Scientist: This site on a STAS domain-containing protein from Marinomonas mixes greasy helical side chains with acids and a loop arginine. How can an antibody Fv satisfy both kinds of surface?

The target is: MEKSMSEMCHWKAPTTLTIYEVSELPDVLSDIATRGDAWSMDLADLSEIDSCGCQLLMLIRHAATLSAKSLEFINVDTALRQQLSLFGADTIFESALPQAESPKQMTI

The starting heavy and light chains are: VH: EVQLVESGGGLVKPGGSLKLSCAASGFTFSDHMMSWVRQSPEKRLEWVAEVSEDGSNKYYPDTLTGRFTISRDNAKNTLYLEMTSLRSEDTAMYYCASNRTRHNYWGQGTLVTVSA VL: DIVMTQSPSSLAVSVGEKVTMSCRSSQSLYFLLFDIYLLAWFQQKPGQSPKMLIYWATNRHSGVPDRFTGSGSGTDFTLTISSVQAEDLAVYYCKQKYGNPTFGGGTKLEIK

Computed backbone of the complex, before any changes:
Amino acid sequence: MEKSMSEMCHWKAPTTLTIYEVSELPDVLSDIATRGDAWSMDLADLSEIDSCGCQLLMLIRHAATLSAKSLEFINVDTALRQQLSLFGADTIFESALPQAESPKQMTI
Amino acid sequence: EVQLVESGGGLVKPGGSLKLSCAASGFTFSDHMMSWVRQSPEKRLEWVAEVSEDGSNKYYPDTLTGRFTISRDNAKNTLYLEMTSLRSEDTAMYYCASNRTRHNYWGQGTLVTVSA
Amino acid sequence: DIVMTQSPSSLAVSVGEKVTMSCRSSQSLYFLLFDIYLLAWFQQKPGQSPKMLIYWATNRHSGVPDRFTGSGSGTDFTLTISSVQAEDLAVYYCKQKYGNPTFGGGTKLEIK
Repeated sequence: MEKSMSEMCHWKAPTTLTIYEVSELPDVLSDIATRGDAWSMDLADLSEIDSCGCQLLMLIRHAATLSAKSLEFINVDTALRQQLSLFGADTIFESALPQAESPKQMTI
Repeated sequence: EVQLVESGGGLVKPGGSLKLSCAASGFTFSDHMMSWVRQSPEKRLEWVAEVSEDGSNKYYPDTLTGRFTISRDNAKNTLYLEMTSLRSEDTAMYYCASNRTRHNYWGQGTLVTVSA
Repeated sequence: DIVMTQSPSSLAVSVGEKVTMSCRSSQSLYFLLFDIYLLAWFQQKPGQSPKMLIYWATNRHSGVPDRFTGSGSGTDFTLTISSVQAEDLAVYYCKQKYGNPTFGGGTKLEIK
């Protein structure tokens, strides 16, 4: 497999990611999360999320870190960032930030 | 009723090429990662290719890379396997299968025989 | 690649007997996100394609009789048939999908 094509696993989140959607995803995510050296998680269509969905995104971040895989969440709009912030999940974006990142620059 | 129907198998000489097809019906084809799995005359099962739901990711074992190409056409509900530089050890029954665990479907297979 | 080793390669039993067969993986099949093992068992009857019996090590696939039980964790997995029936004549394969999918060599079950 070519490294550039075979190393990237792509997942696109559904419009809603709640307890109902999360409970039905093990099949889909097991195929993606166990392959490749990099994960690309596209959130363009995601507009509604609850605490269960936020926990899944945080767990994906954690699993990528433990597996030494790069992880990128893409197409995250302002409204979604606000929803993630309400559940304390906006920290999933911080591990990929530039050197300028510091504790006092974190937002609520 | 779910159906996966493979076609395109046959007898081919070493070094030859074949293109297998798998027609899917009875489920939402575009929701499933799809695979080709082959079974040798000795009954050993071997995964040979897999393609993501939208066709954007393709996976192969290292031993088959460069010889086999998987593709899909979601508008036609069809999976393909293009095989080149065929060898006698590629002789097998080739199965089309879905890769979802709880919705695991297999076709009946198409036989590929590579013989001088 | 993750190597899957099955034992025994074959066995013969009488109807009503209990059968246990083993599958061992060269590394853990644990999928953290959902606390599951990415191990499945397949049954292939003569002249048929494989059919899934067990997924995630312990879950019966739709329509699979209660006499089939999957167990195990980590790298060691077991398929048990509590009371073998004549229609259970088949080869049984384990499969992992933690990495690129690989199958065990199979256990052939014959009915005396």

Colleague: Structures and outcomes here all come from computation, and none is measured. Numbering runs sequentially along each chain; residues marked heavy or light are the antibody's, the rest the target's.

Initially, light F31, light L33 and light F34 in CDR-L1 cover helical residues including L25, P26, L29, L59 and I60. The heavy chain meets the charged D31 and R35.

Scientist: What does heavy Y59S do in CDR-H2?

Colleague: Predicted affinity is about unchanged. The tyrosine rests against R35, whereas serine finds no lasting partner. New contacts elsewhere, including heavy H103 with E24, may compensate. The starting design remains the baseline.

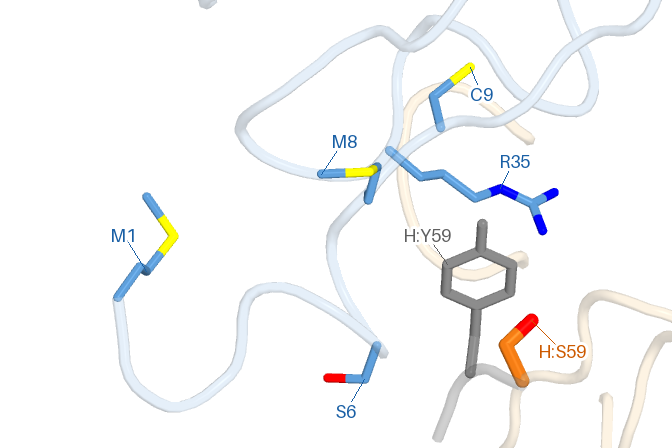
Heavy Y59S near target M8, C9 and R35, with the old side chain gray, the new one orange and target residues blue. Throughout, dashed lines are the polar contacts of just the one model drawn; the description keeps to bonds found in a majority of the models.

Scientist: And heavy S56F with heavy N57L, in the same loop?

Colleague: Predicted binding holds level, so neither is kept. Phenylalanine only grazes M5, as serine does. Leucine settles against M5 and H10, which asparagine merely brushes, but heavy M33 leaves D31.

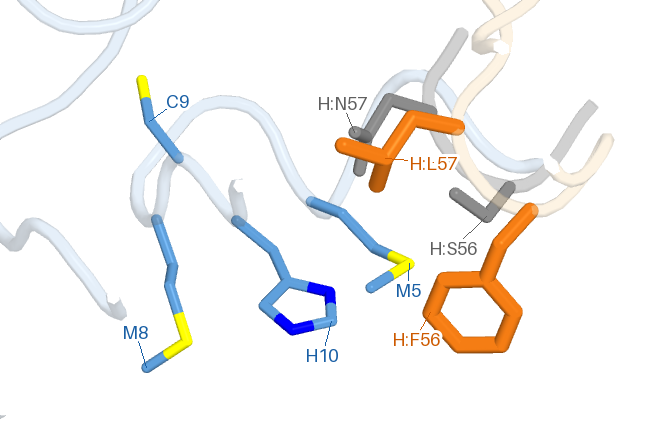
Heavy S56F and heavy N57L beside target M5, M8, C9 and H10.

Scientist: What about heavy Y59G?

Colleague: Predicted affinity hardly moves, and the baseline stays. Glycine gives up the R35 contact, while light L32 and light L33 reach L66 and A63. As with serine, the tyrosine appears replaceable.

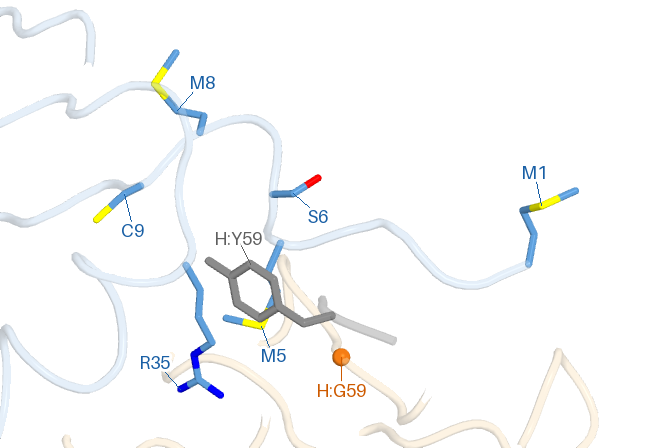
Heavy Y59G with target M5, C9 and R35.

Scientist: How does heavy E50N, also in CDR-H2, fare?

Colleague: This candidate is predicted to bind about as tightly, and is not adopted. Glutamate forms a salt bridge with R35 but sits near the like-charged D31. Asparagine loses both attraction and repulsion, which may roughly cancel.

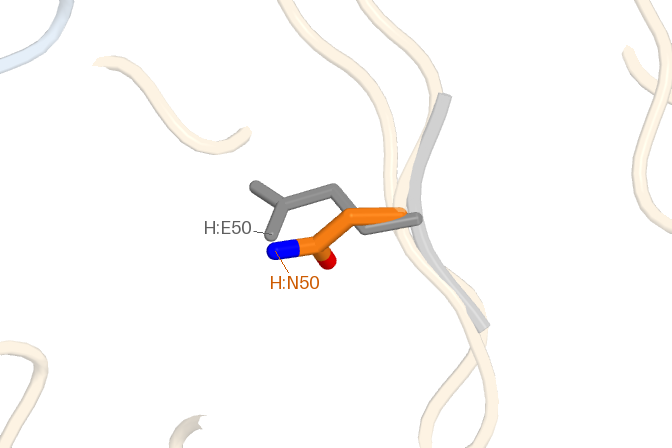
Heavy E50N, with the old binder overlaid on the new pose and no target residue near enough to show.

Scientist: Suppose heavy N57Q is paired with light L38D in CDR-L1?

Colleague: Predicted binding is far weaker, so both are dropped. In the baseline, heavy N57 skims the region around H10 and light L38 lies against S30. The candidate's placement is too uncertain to read contacts from. Putting charge at a packed position could be costly, but neither substitution is isolated.

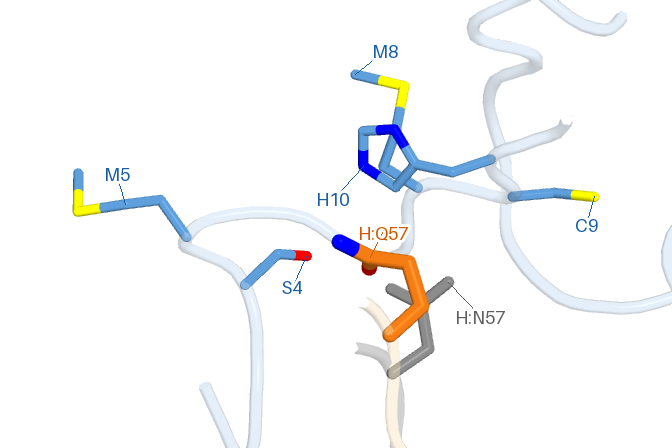
Heavy N57Q near target M5, M8, C9 and H10.

Scientist: And heavy M33E in CDR-H1, with heavy N57S?

Colleague: The pair is predicted to impair binding and is discarded. Heavy M33 lies against D31, so a glutamate might be repelled there, while serine shortens a side chain with only glancing contacts. Without a reliable pose, the cause stays uncertain.

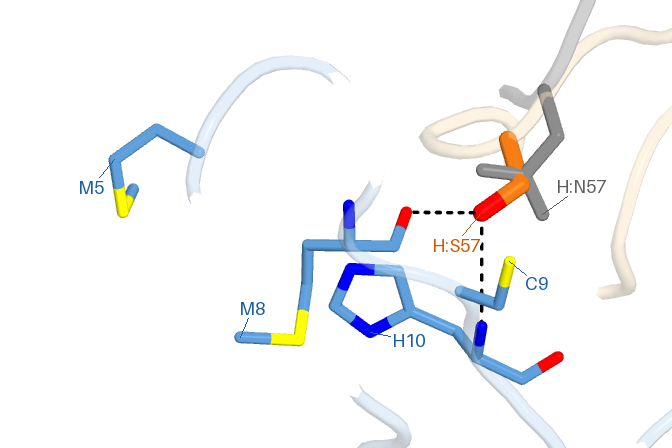
Heavy N57S near target M5, M8, C9 and H10.

Scientist: What happens with heavy N99A in CDR-H3?

Colleague: Predicted affinity stays much the same, as does the baseline. Alanine cannot keep the asparagine's hydrogen bond to D31, while light L33 gains contact with A63. That bond seems dispensable here.

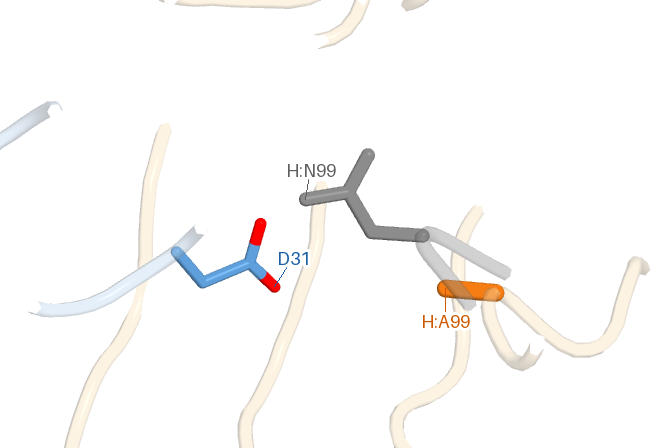
Heavy N99A beside target D31.

Scientist: What about light F34Y in CDR-L1?

Colleague: Predicted affinity increases greatly, and this becomes the baseline. Tyrosine keeps the phenylalanine's contacts with L25, P26 and L29, adds V22 and L56, and hydrogen-bonds to the backbone of V22. Its hydroxyl probably anchors the ring in this greasy patch. Elsewhere, light G99 gains a backbone hydrogen bond to R35.

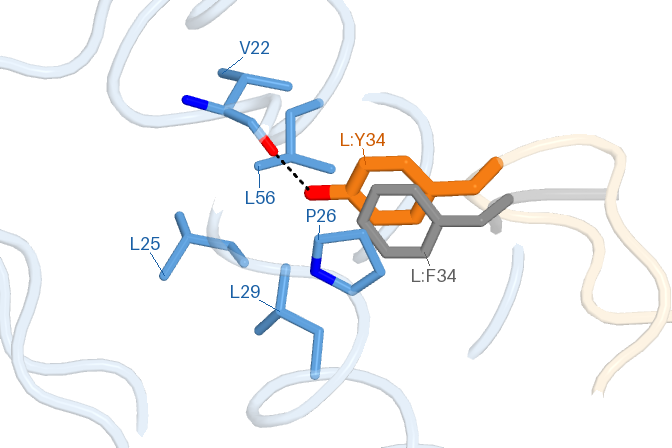
Light F34Y among target V22, L25, P26, L29 and L56.

Scientist: And light P101R in CDR-L3?

Colleague: It is predicted to bind more weakly, so proline stays. Proline only brushes R35; arginine forms a salt bridge with D31 but brings positive charge near R35. The light G99 bond to R35 disappears, as do heavy M33's contacts with D27 and V28. Those costs apparently outweigh the bridge.

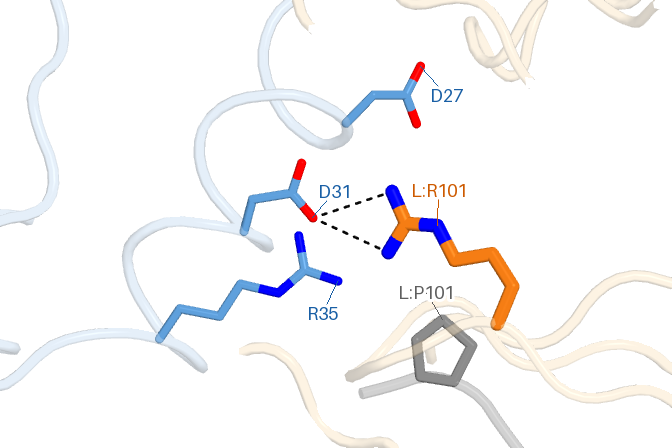
Light P101R with target D27, D31 and R35.

Scientist: How does heavy Y59W compare?

Colleague: It is predicted to boost binding and joins the baseline. Tryptophan retains the R35 contact, extends to C9 and D31, and hydrogen-bonds to E7. Heavy N57 also settles against H10. Since serine and glycine made little difference, the larger ring probably helps by reaching surface that tyrosine misses.

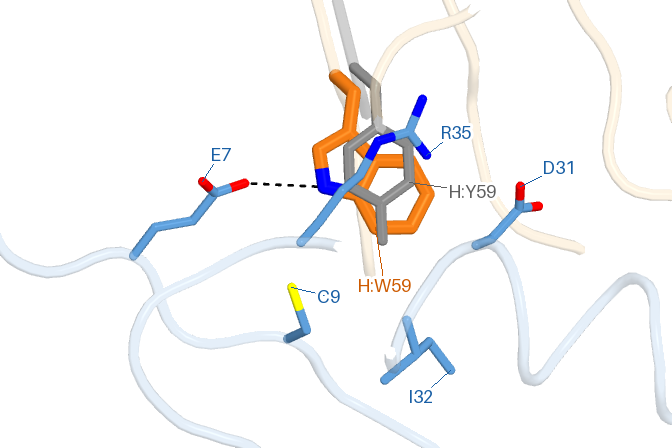
Heavy Y59W with target E7, C9, D31, I32 and R35.

Scientist: What does heavy E50I do?

Colleague: Predicted affinity decreases sharply, and glutamate is retained. Isoleucine loses the R35 salt bridge, and heavy W59 loses its hold on E7 and D31. Asparagine was tolerated before the tryptophan arrived, so the bridge alone may not explain this. A branched, nonpolar side chain may suit this charged spot poorly or unsettle the ring.

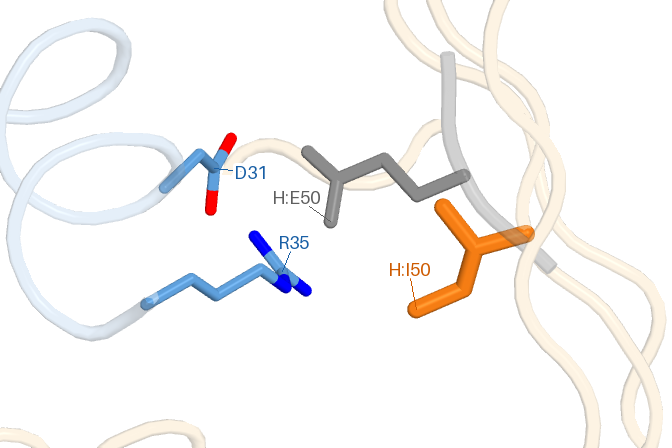
Heavy E50I beside target D31 and R35.

Scientist: And light Y34F?

Colleague: Predicted binding is much weaker, so tyrosine stays. Phenylalanine still meets L25, P26 and L29, but loses L56 and V22, including the backbone hydrogen bond. This reversal isolates the hydroxyl and supports its role as an anchor.

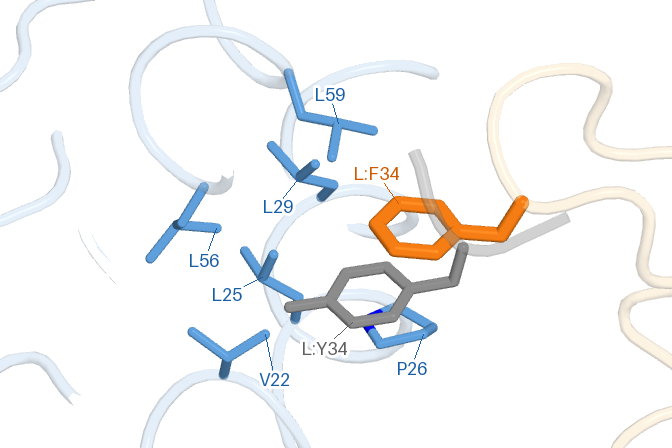
Light Y34F among target V22, L25, P26, L29 and L56.

Scientist: What about light Y34N together with light N100D in CDR-L3?

Colleague: They are predicted to diminish binding greatly, and neither is kept. Asparagine at light 34 touches P26 and hydrogen-bonds to D27, but abandons the V22 bond and most of the greasy patch. Aspartate at light 100 loses the hydrogen bond to R35 and forms no salt bridge. Losing the tyrosine plausibly matters, though the effects cannot be separated.

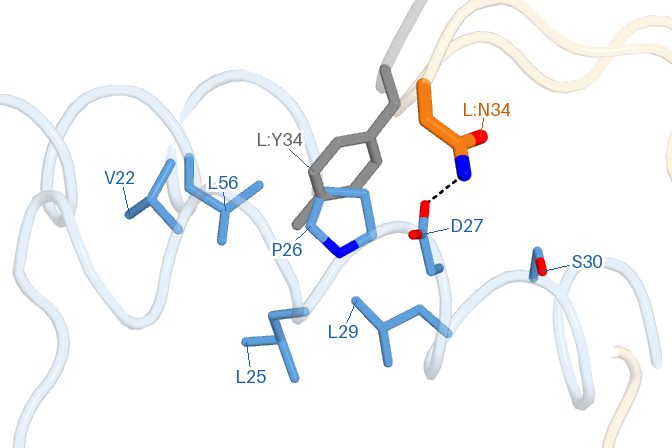
Light Y34N with target V22, P26, D27 and L29.

Scientist: How about light L33V in CDR-L1?

Colleague: Predicted affinity is essentially unaltered, leaving the baseline in place. The smaller valine releases L29 but keeps L59 and I60, and heavy W59 loses its bond to E7. This position seems to tolerate a shorter hydrophobic side chain.

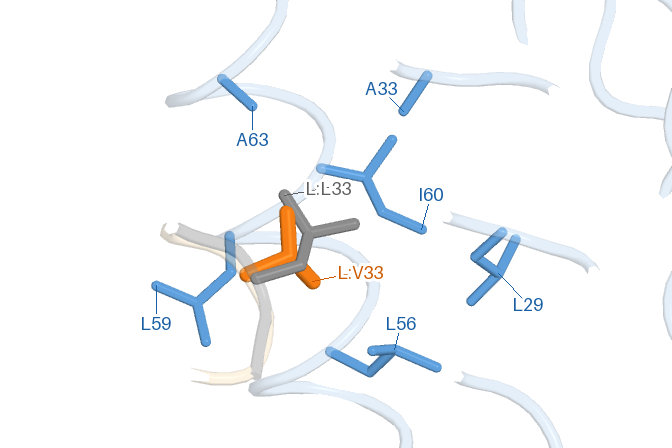
Light L33V near target L29, L59 and I60.

Scientist: And heavy R102K in CDR-H3, with light L33I?

Colleague: This candidate is predicted to bind more tightly and becomes the baseline. Isoleucine trades L29 for A63 while holding L59 and I60. Lysine gives up the arginine's salt bridge with E24 and hydrogen bond to the S23 backbone, and only grazes D27. A better helical fit is possible, but the contacts don't clearly explain the gain, and neither substitution can take sole credit.

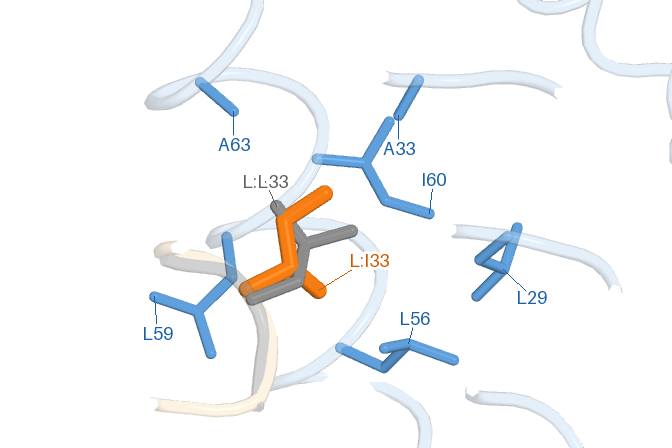
Light L33I near target L29, L59, I60 and A63.

Scientist: What about heavy E50S with light Y98R in CDR-L3?

Colleague: Predicted affinity decreases, so both are set aside. Serine loses the R35 salt bridge and the repulsion from D31. Arginine lies against T34 as tyrosine does, but neighbouring light G99 loses its backbone hydrogen bond to T34. Either substitution could be responsible.

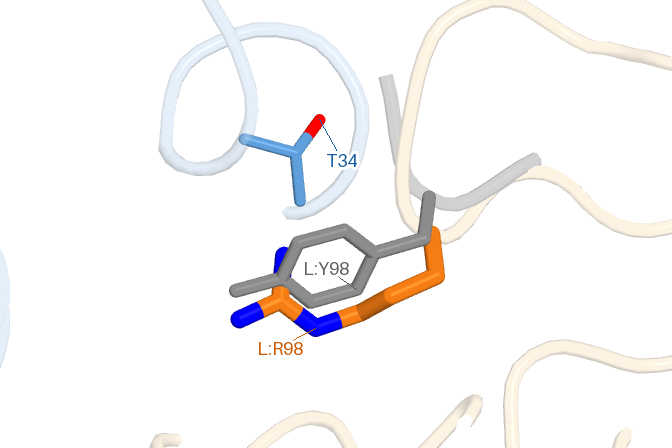
Light Y98R beside target T34.

Scientist: Which design comes out best overall?

Colleague: The one carrying light F34Y, heavy Y59W, heavy R102K and light L33I. Its modelled interface is confident, and predicted binding is far stronger than at the start.

Its sequences are: VH: EVQLVESGGGLVKPGGSLKLSCAASGFTFSDHMMSWVRQSPEKRLEWVAEVSEDGSNKWYPDTLTGRFTISRDNAKNTLYLEMTSLRSEDTAMYYCASNRTKHNYWGQGTLVTVSA VL: DIVMTQSPSSLAVSVGEKVTMSCRSSQSLYFLIYDIYLLAWFQQKPGQSPKMLIYWATNRHSGVPDRFTGSGSGTDFTLTISSVQAEDLAVYYCKQKYGNPTFGGGTKLEIK

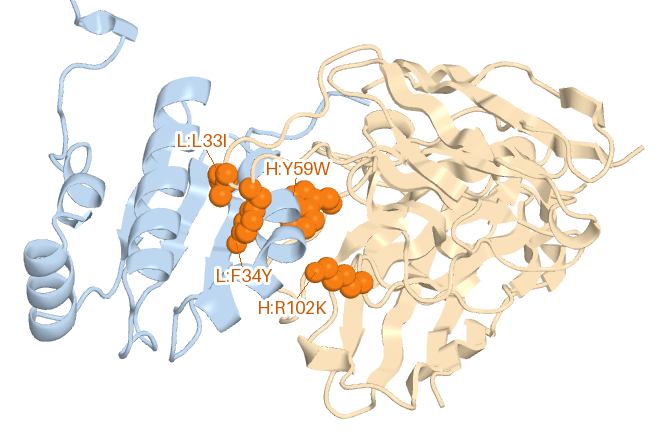
The whole final complex, with the target pale blue, the binder pale orange and side chains that differ from the start as orange spheres.

Scientist: So what does this target want from a binder?

Colleague: The predictions most clearly favor tyrosine at light 34, with its ring against L25, P26 and L29 and its hydroxyl reaching the V22 backbone. They also favor tryptophan at heavy 59, spanning E7, C9, D31 and R35. Light 33 suits an aliphatic side chain against L59 and I60, with isoleucine favored in combination with heavy K102.

Around these, light F31 covers the helix from L29 to T34, heavy R100 and light K97 pair with E24 and D27, and heavy E50 and CDR-L3 hold R35. The predictions argue against removing the light 34 hydroxyl, placing isoleucine at heavy 50, or adding charge near the adjacent D31 and R35 without considering both.